# Shaping a nanobody against PqqD

The starting design is a 122-residue nanobody set against a helical face of coenzyme PQQ synthesis protein D (PqqD) from Desulfofustis. The target sequence may represent one domain of the protein.

Target: MKNTAVPVVNPDYLVEQFDNEVVLFSLNGAEVVALNQTAHLVWRLCHEDLTVQEMIDLLSDTYPGQAEEIRADVLAALEKMAEHGIIELSDGS

Starting nanobody: QVQLVESGGGLVQAGGSLRLSCAASGSDFKILAMGWYRQAPGKQRELVAVIFKGVEPIYADSVEGRSTISSDNAKNTVYLQLSSLKPEDTAVYYCNAKAVRRGRRSELGVYWGQGTQVTVSS

Backbone model:
Amino acid sequence: MKNTAVPVVNPDYLVEQFDNEVVLFSLNGAEVVALNQTAHLVWRLCHEDLTVQEMIDLLSDTYPGQAEEIRADVLAALEKMAEHGIIELSDGS
Amino acid sequence: QVQLVESGGGLVQAGGSLRLSCAASGSDFKILAMGWYRQAPGKQRELVAVIFKGVEPIYADSVEGRSTISSDNAKNTVYLQLSSLKPEDTAVYYCNAKAVRRGRRSELGVYWGQGTQVTVSS
Repeated sequence: MKNTAVPVVNPDYLVEQFDNEVVLFSLNGAEVVALNQTAHLVWRLCHEDLTVQEMIDLLSDTYPGQAEEIRADVLAALEKMAEHGIIELSDGS
Repeated sequence: QVQLVESGGGLVQAGGSLRLSCAASGSDFKILAMGWYRQAPGKQRELVAVIFKGVEPIYADSVEGRSTISSDNAKNTVYLQLSSLKPEDTAVYYCNAKAVRRGRRSELGVYWGQGTQVTVSS
């Protein structure tokens, strides 16, 4: 996954919040994906037209001393969401 | 540019409470997150609490159960309620914001207030 990529949210998913849980539903109802706290935060940042590297930088500045864990967690969240079709990675289309 | 103004600091006895506030102002920006950091003399700045828009707040372990961060999005203002204060909570508390400039391309900016002193006496 290139750090210059810009994740683009798939508009065919709807979001629902249930108490302490965020769940995404595909429009055809075939996919249901629960997001943990980290994945939910990353998904929200995908709406802001940021590169992968900009997301990592923003979060690393927010949580000093955890940059290596943050990088790994962000990349893992993006890979999982891309695998389920929740996001697509592009060069900024 | 974004300007941040903190208020609510002061002297309080151990076991007491304080409410800090931080108002963000400026033009042509969208705030993604606001939070509070603190720095005691001779120590590194550390996170206290942060709130990203649309996401549940995140707290440092050192203030777990003793702090609440909240926001008033209409006023671009964040609040930090501190309770059960201890002398080790004595520090300068800084407001922080992460914002993007409105325009064709997002440009992420990190902004800091000048800080407000909190002093907890035993």

Residues are numbered sequentially along each chain, without an antibody numbering scheme. Nothing here is measured in a lab: every structure and outcome is computed.

From the nanobody's CDR2, Phe52 rests on target Leu41, Leu58, Leu59 and Thr62, and Val55 on target Leu41 and Arg44. Binder Tyr37, Leu47, Val50 and Ile58 gather around target Thr62 and Tyr63. In CDR3, Lys98 forms a salt bridge with target Asp61 and a hydrogen bond with target Thr62, while CDR1's Lys30 pairs with target Glu48.

Each mutant is one swap made on the incumbent, the best design so far.

## V100F

V100F is predicted to weaken binding sharply. Val100, in CDR3, only grazes target Leu50, and phenylalanine grazes target Glu48 instead. The larger ring may be awkward to fit, though such light contacts do not explain the size of the loss.

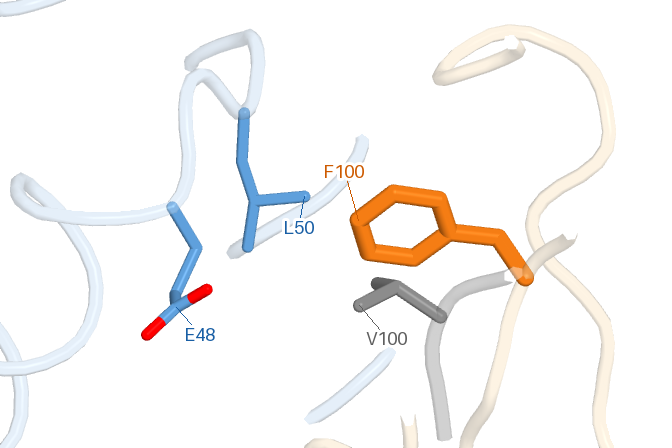
V100F beside target Glu48 and Leu50, with the old side chain gray, the new one orange and target residues blue. These views use one predicted model apiece and draw its polar contacts as dashes; the description keeps to bonds found in a majority of the models.

## N96I

Relative to the incumbent, N96I is predicted to bind far worse. CDR3's Asn96 lightly touches target Asp61. With isoleucine, the complex has no reliable predicted arrangement, so no new contacts can be read.

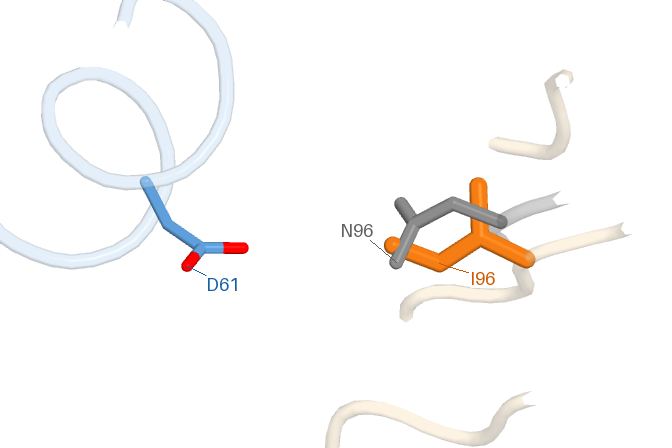
N96I shown with target Asp61.

## E107P

From what the model predicts, E107P likely has little effect on binding. Glu107, in CDR3, has no consistent partner, and proline just brushes target Glu54. Binder Arg105 gains a salt bridge to target Glu54 and a hydrogen bond to the backbone of target Asp49, but these bring no clear benefit, and Glu107 stays.

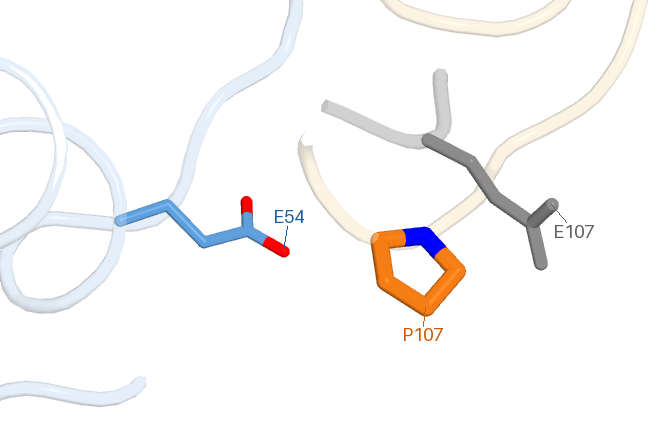
E107P shown with target Glu54.

## K30R

The K30R mutant's predicted binding is on par with the incumbent's. Both side chains are long and positive, and both reach from CDR1 to form a salt bridge with target Glu48. Either seems to serve, and lysine is retained.

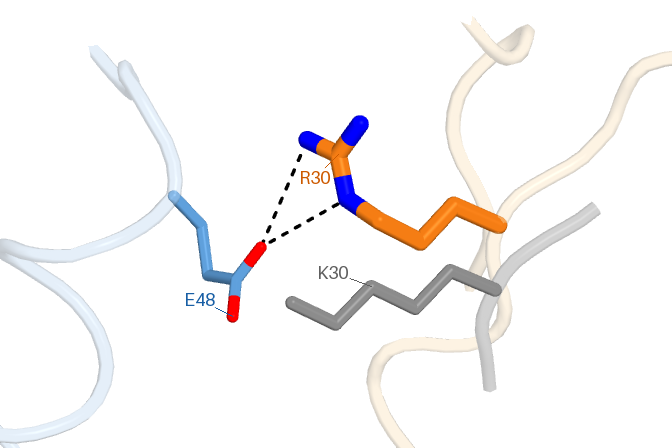
K30R shown with target Glu48.

## E56L

With E56L, interaction with the target is expected to be disfavoured. CDR2's Glu56 makes no lasting contact, and leucine barely reaches target Gln17. Elsewhere, binder Lys98 loses its hydrogen bond to target Thr62. A greasy side chain probably has little to offer this polar neighbourhood.

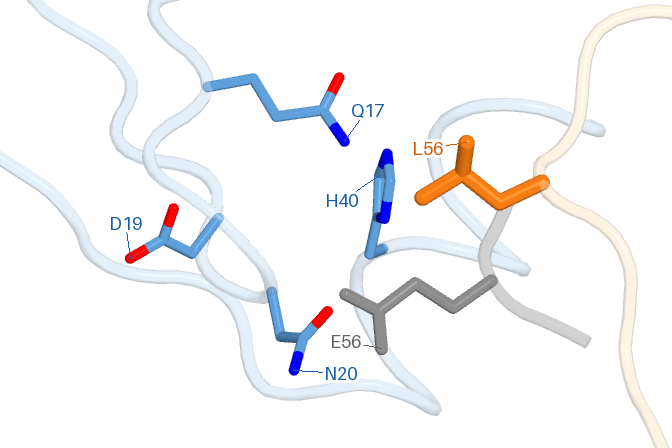
E56L shown with target Gln17, Asp19, Asn20 and His40.

## G54L

G54L greatly weakens predicted binding. Gly54, in CDR2, lies in light contact with target His40 and Arg44, and the leucine mutant yields no dependable pose. There may be no room for a side chain, or the loop may need a backbone shape that glycine adopts most easily.

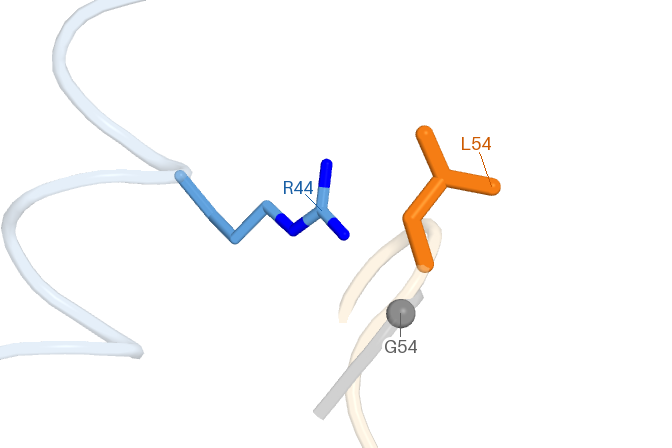
G54L shown with target Arg44.

## E56R

E56R is predicted to bind better than the incumbent, and takes its place. Where Glu56 has no steady partner, arginine lightly touches target Gln37, and the backbone of binder Lys53 gains a hydrogen bond to target Arg44.

Leucine also removed the negative charge and fared worse, so that removal is evidently not enough. Arginine's long reach and positive, hydrogen-bonding tip plausibly suit a polar patch that includes target Asp19.

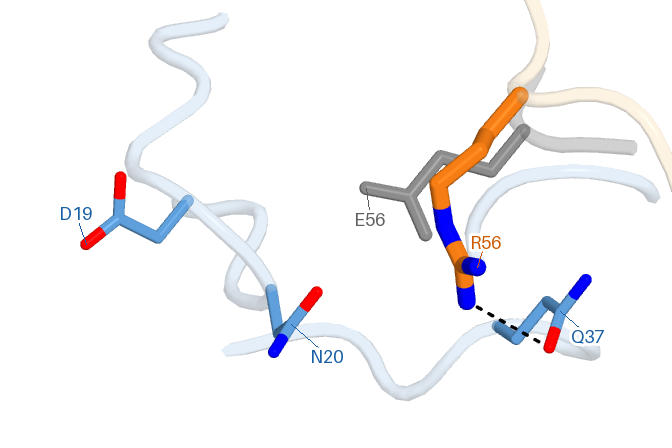
E56R shown with target Asp19, Asn20 and Gln37.

## G54S

The model predicts that G54S diminishes binding severely. Serine skims the same target residues as glycine now does: Gln17, His40 and Arg44. The contacts therefore offer no explanation. Since a small polar side chain fares badly just as a large hydrophobic one does, this spot in CDR2 probably needs glycine itself.

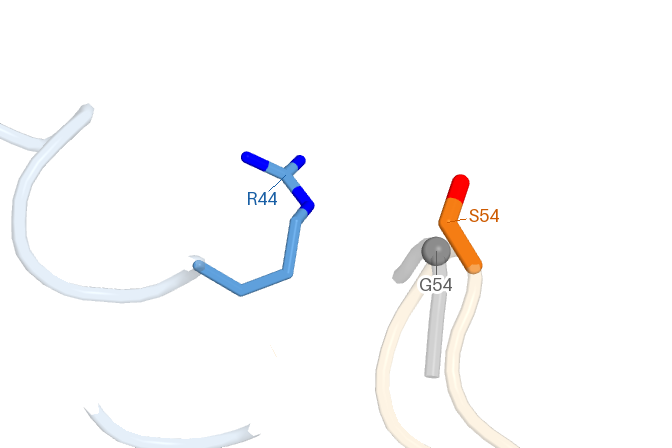
G54S shown with target Arg44.

## F52I

Computed binding for F52I is much weaker than the incumbent's. Phe52 spreads across target Leu41, Leu45, Leu58, Leu59 and Thr62. Isoleucine loses the first and only brushes the others, and the backbone bond from binder Lys53 to target Arg44 disappears.

New packing by binder Leu32 and Leu108 does not compensate. A short, branched side chain seems unable to cover this hydrophobic patch between the helices.

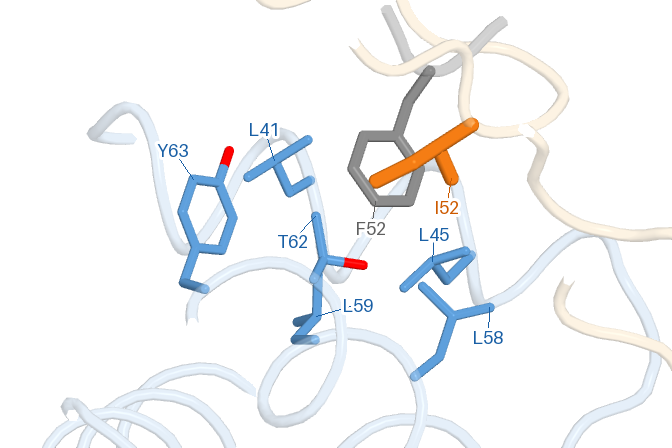
F52I shown with target Leu41, Leu45, Leu58, Leu59, Thr62 and Tyr63.

## N96S

N96S is expected to make the interaction less favourable. Serine gives up asparagine's light touch on target Asp61, and binder Phe52 stops packing against target Thr62. With isoleucine also faring poorly, asparagine's particular length and polarity may help organise the base of CDR3.

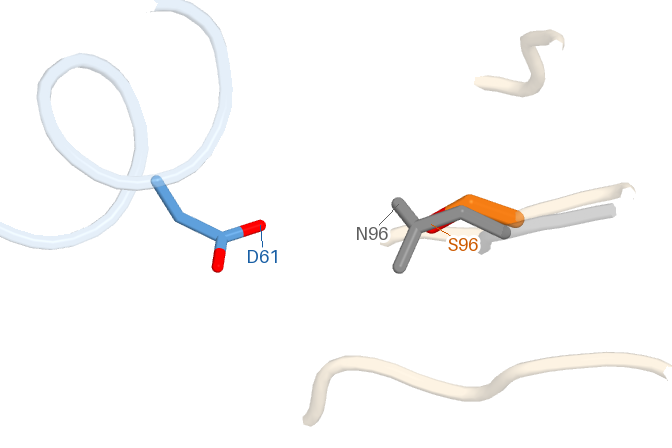
N96S shown with target Asp61.

## L108P

L108P improves predicted binding and joins E56R in the incumbent. CDR3's Leu108 rests against target Leu58, whereas proline also reaches target Leu50 and Glu54. Its compact ring may fit this surface well while steadying the loop.

Hydrogen bonds appear from binder Tyr37 to the backbone of target Asp61, and from the backbone of binder Arg56 to target Gln37. Binder Phe52, meanwhile, loses its packing on target Leu58 and Thr62.

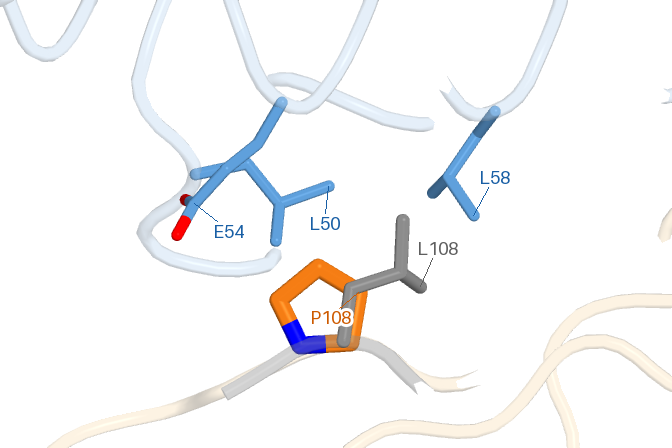
L108P shown with target Leu50, Glu54 and Leu58.

## P108V

Against the new incumbent, P108V is expected to bind worse. Valine keeps target Leu50 and Leu58 but loses target Glu54, and binder Phe52's recovery of target Leu58 and Thr62 does not make up the difference. Leucine and valine are both hydrophobic, so proline's advantage likely comes from its shape or backbone restraint.

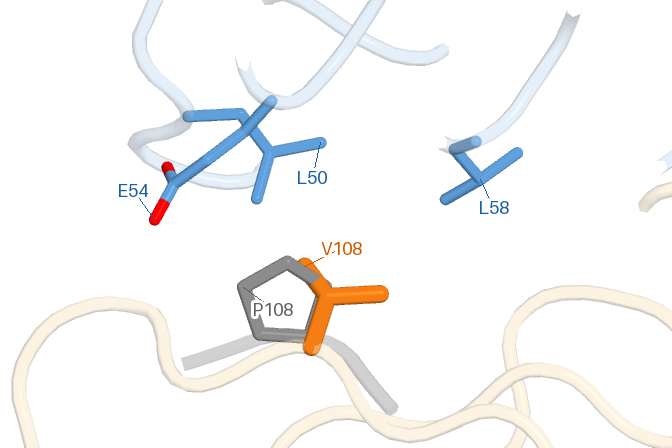
P108V shown with target Leu50, Glu54 and Leu58.

## R104V

According to the model, R104V leaves predicted binding about the same. Neither side chain engages the target consistently from this CDR3 position, which may be why such a change in size and charge is tolerated. Arginine stays.

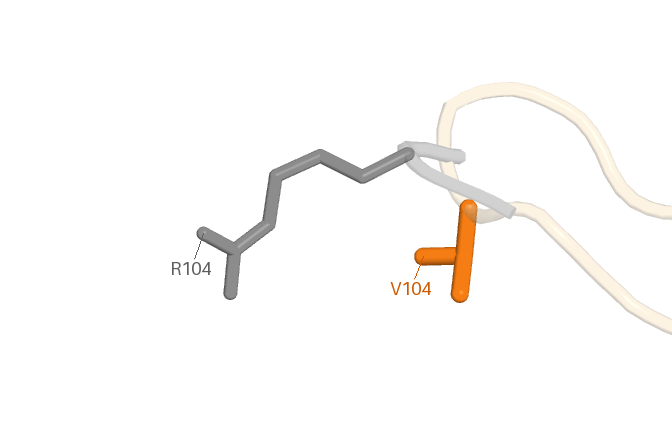
R104V, with no target residue near enough to be drawn.

## V55N

The V55N mutant's modelled binding falls far below the incumbent's. CDR2's Val55 nestles against target His40, Leu41 and Arg44. Asparagine hydrogen-bonds to His40 but keeps only the packing on Leu41.

The backbone bonds from binder Lys53 to target Arg44 and from binder Arg56 to target Gln37 both vanish. Valine's nonpolar fit probably holds the loop where those bonds can form.

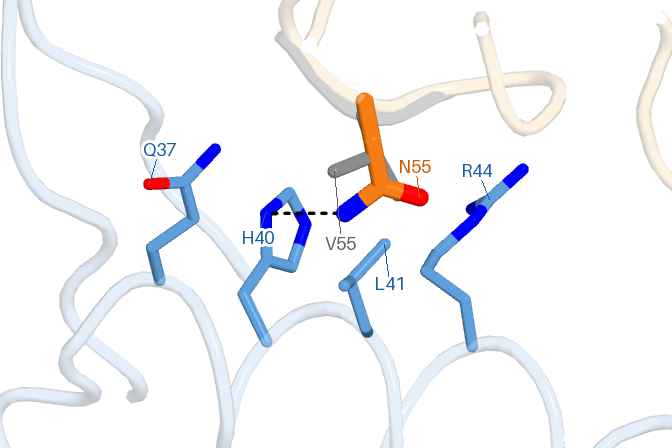
V55N shown with target Gln37, His40, Leu41 and Arg44.

## F52M

With F52M, the interaction is predicted to be strongly disfavoured. In the incumbent, Phe52 covers target Leu41, Leu45 and Leu59. Methionine keeps Leu45 and shifts toward target Arg44, leaving the other leucines. Together with the isoleucine result, this suggests that the patch needs a broad, flat ring as well as hydrophobicity.

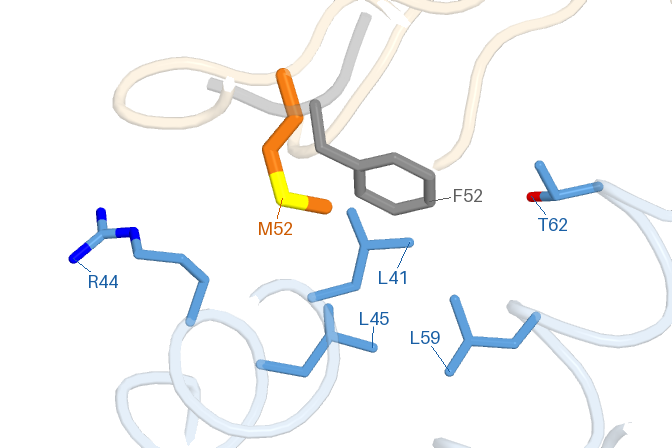
F52M shown with target Leu41, Arg44, Leu45, Leu59 and Thr62.

## I58S

I58S strengthens predicted binding and is carried forward. CDR2's Ile58 lies against target Leu41 and Tyr63. Serine gives up Leu41 but stays against Tyr63 and adds a hydrogen bond to it.

Binder Val50 gains packing on target Tyr63, and binder Phe52 regains target Leu58 and Thr62, although binder Tyr37 loses its bond to the backbone of target Asp61. The smaller, polar side chain may let its neighbours settle closer.

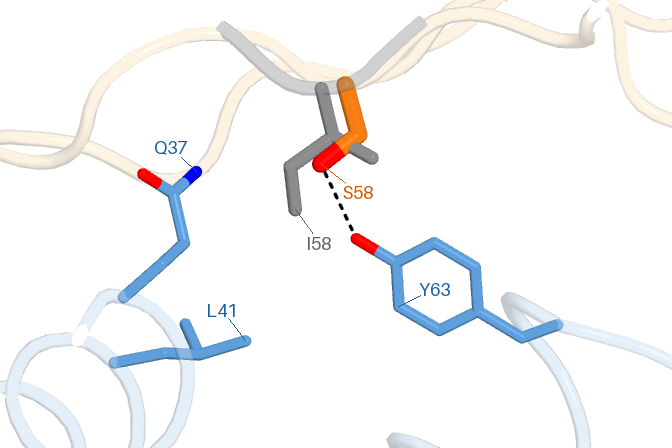
I58S shown with target Gln37, Leu41 and Tyr63.

## The resulting design

The best design overall is E56R+I58S+L108P, predicted to bind far better than the start and with a confidently modelled interface.

Final nanobody: QVQLVESGGGLVQAGGSLRLSCAASGSDFKILAMGWYRQAPGKQRELVAVIFKGVRPSYADSVEGRSTISSDNAKNTVYLQLSSLKPEDTAVYYCNAKAVRRGRRSEPGVYWGQGTQVTVSS

In this complex, binder Arg56 packs against target Asn20 and hydrogen-bonds to target Gln37 through both side chain and backbone. Binder Arg105 forms a salt bridge with target Glu54, though the like-charged binder Glu107 also lies close by.

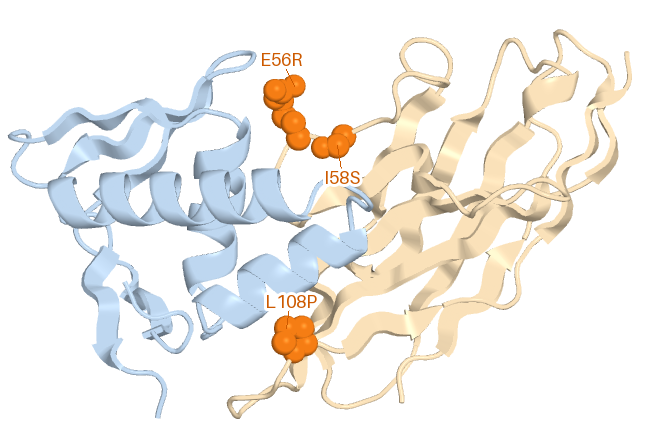
The whole final complex, with the target pale blue, the binder pale orange and the side chains that differ from the start as orange spheres.

## What this target wants

The predictions favour a CDR2 fitted closely to the target's helices: phenylalanine at binder position 52 over the leucine patch, glycine at 54, and nonpolar valine at 55 against target Leu41 and Arg44. Around that core, they favour arginine at binder 56 near target Gln37 and a small hydrogen-bonding serine at 58 beside target Tyr63.

In CDR3, they favour proline at 108 against target Leu50, Glu54 and Leu58, with Asn96 and Val100 left alone. Binder Lys98 bridges to target Asp61 in both the starting and final designs, though no swap tests it. Lysine or arginine suits binder position 30 opposite target Glu48, and positions 104 and 107 tolerate the swaps tried.

The predictions argue against losing the ring at binder 52, adding a side chain at 54, putting a polar amide at 55, leucine at 56 or a bulky ring at 100. They also caution against judging a swap by a new hydrogen bond or salt bridge alone, since such contacts appear in mutants that fare better, the same and worse.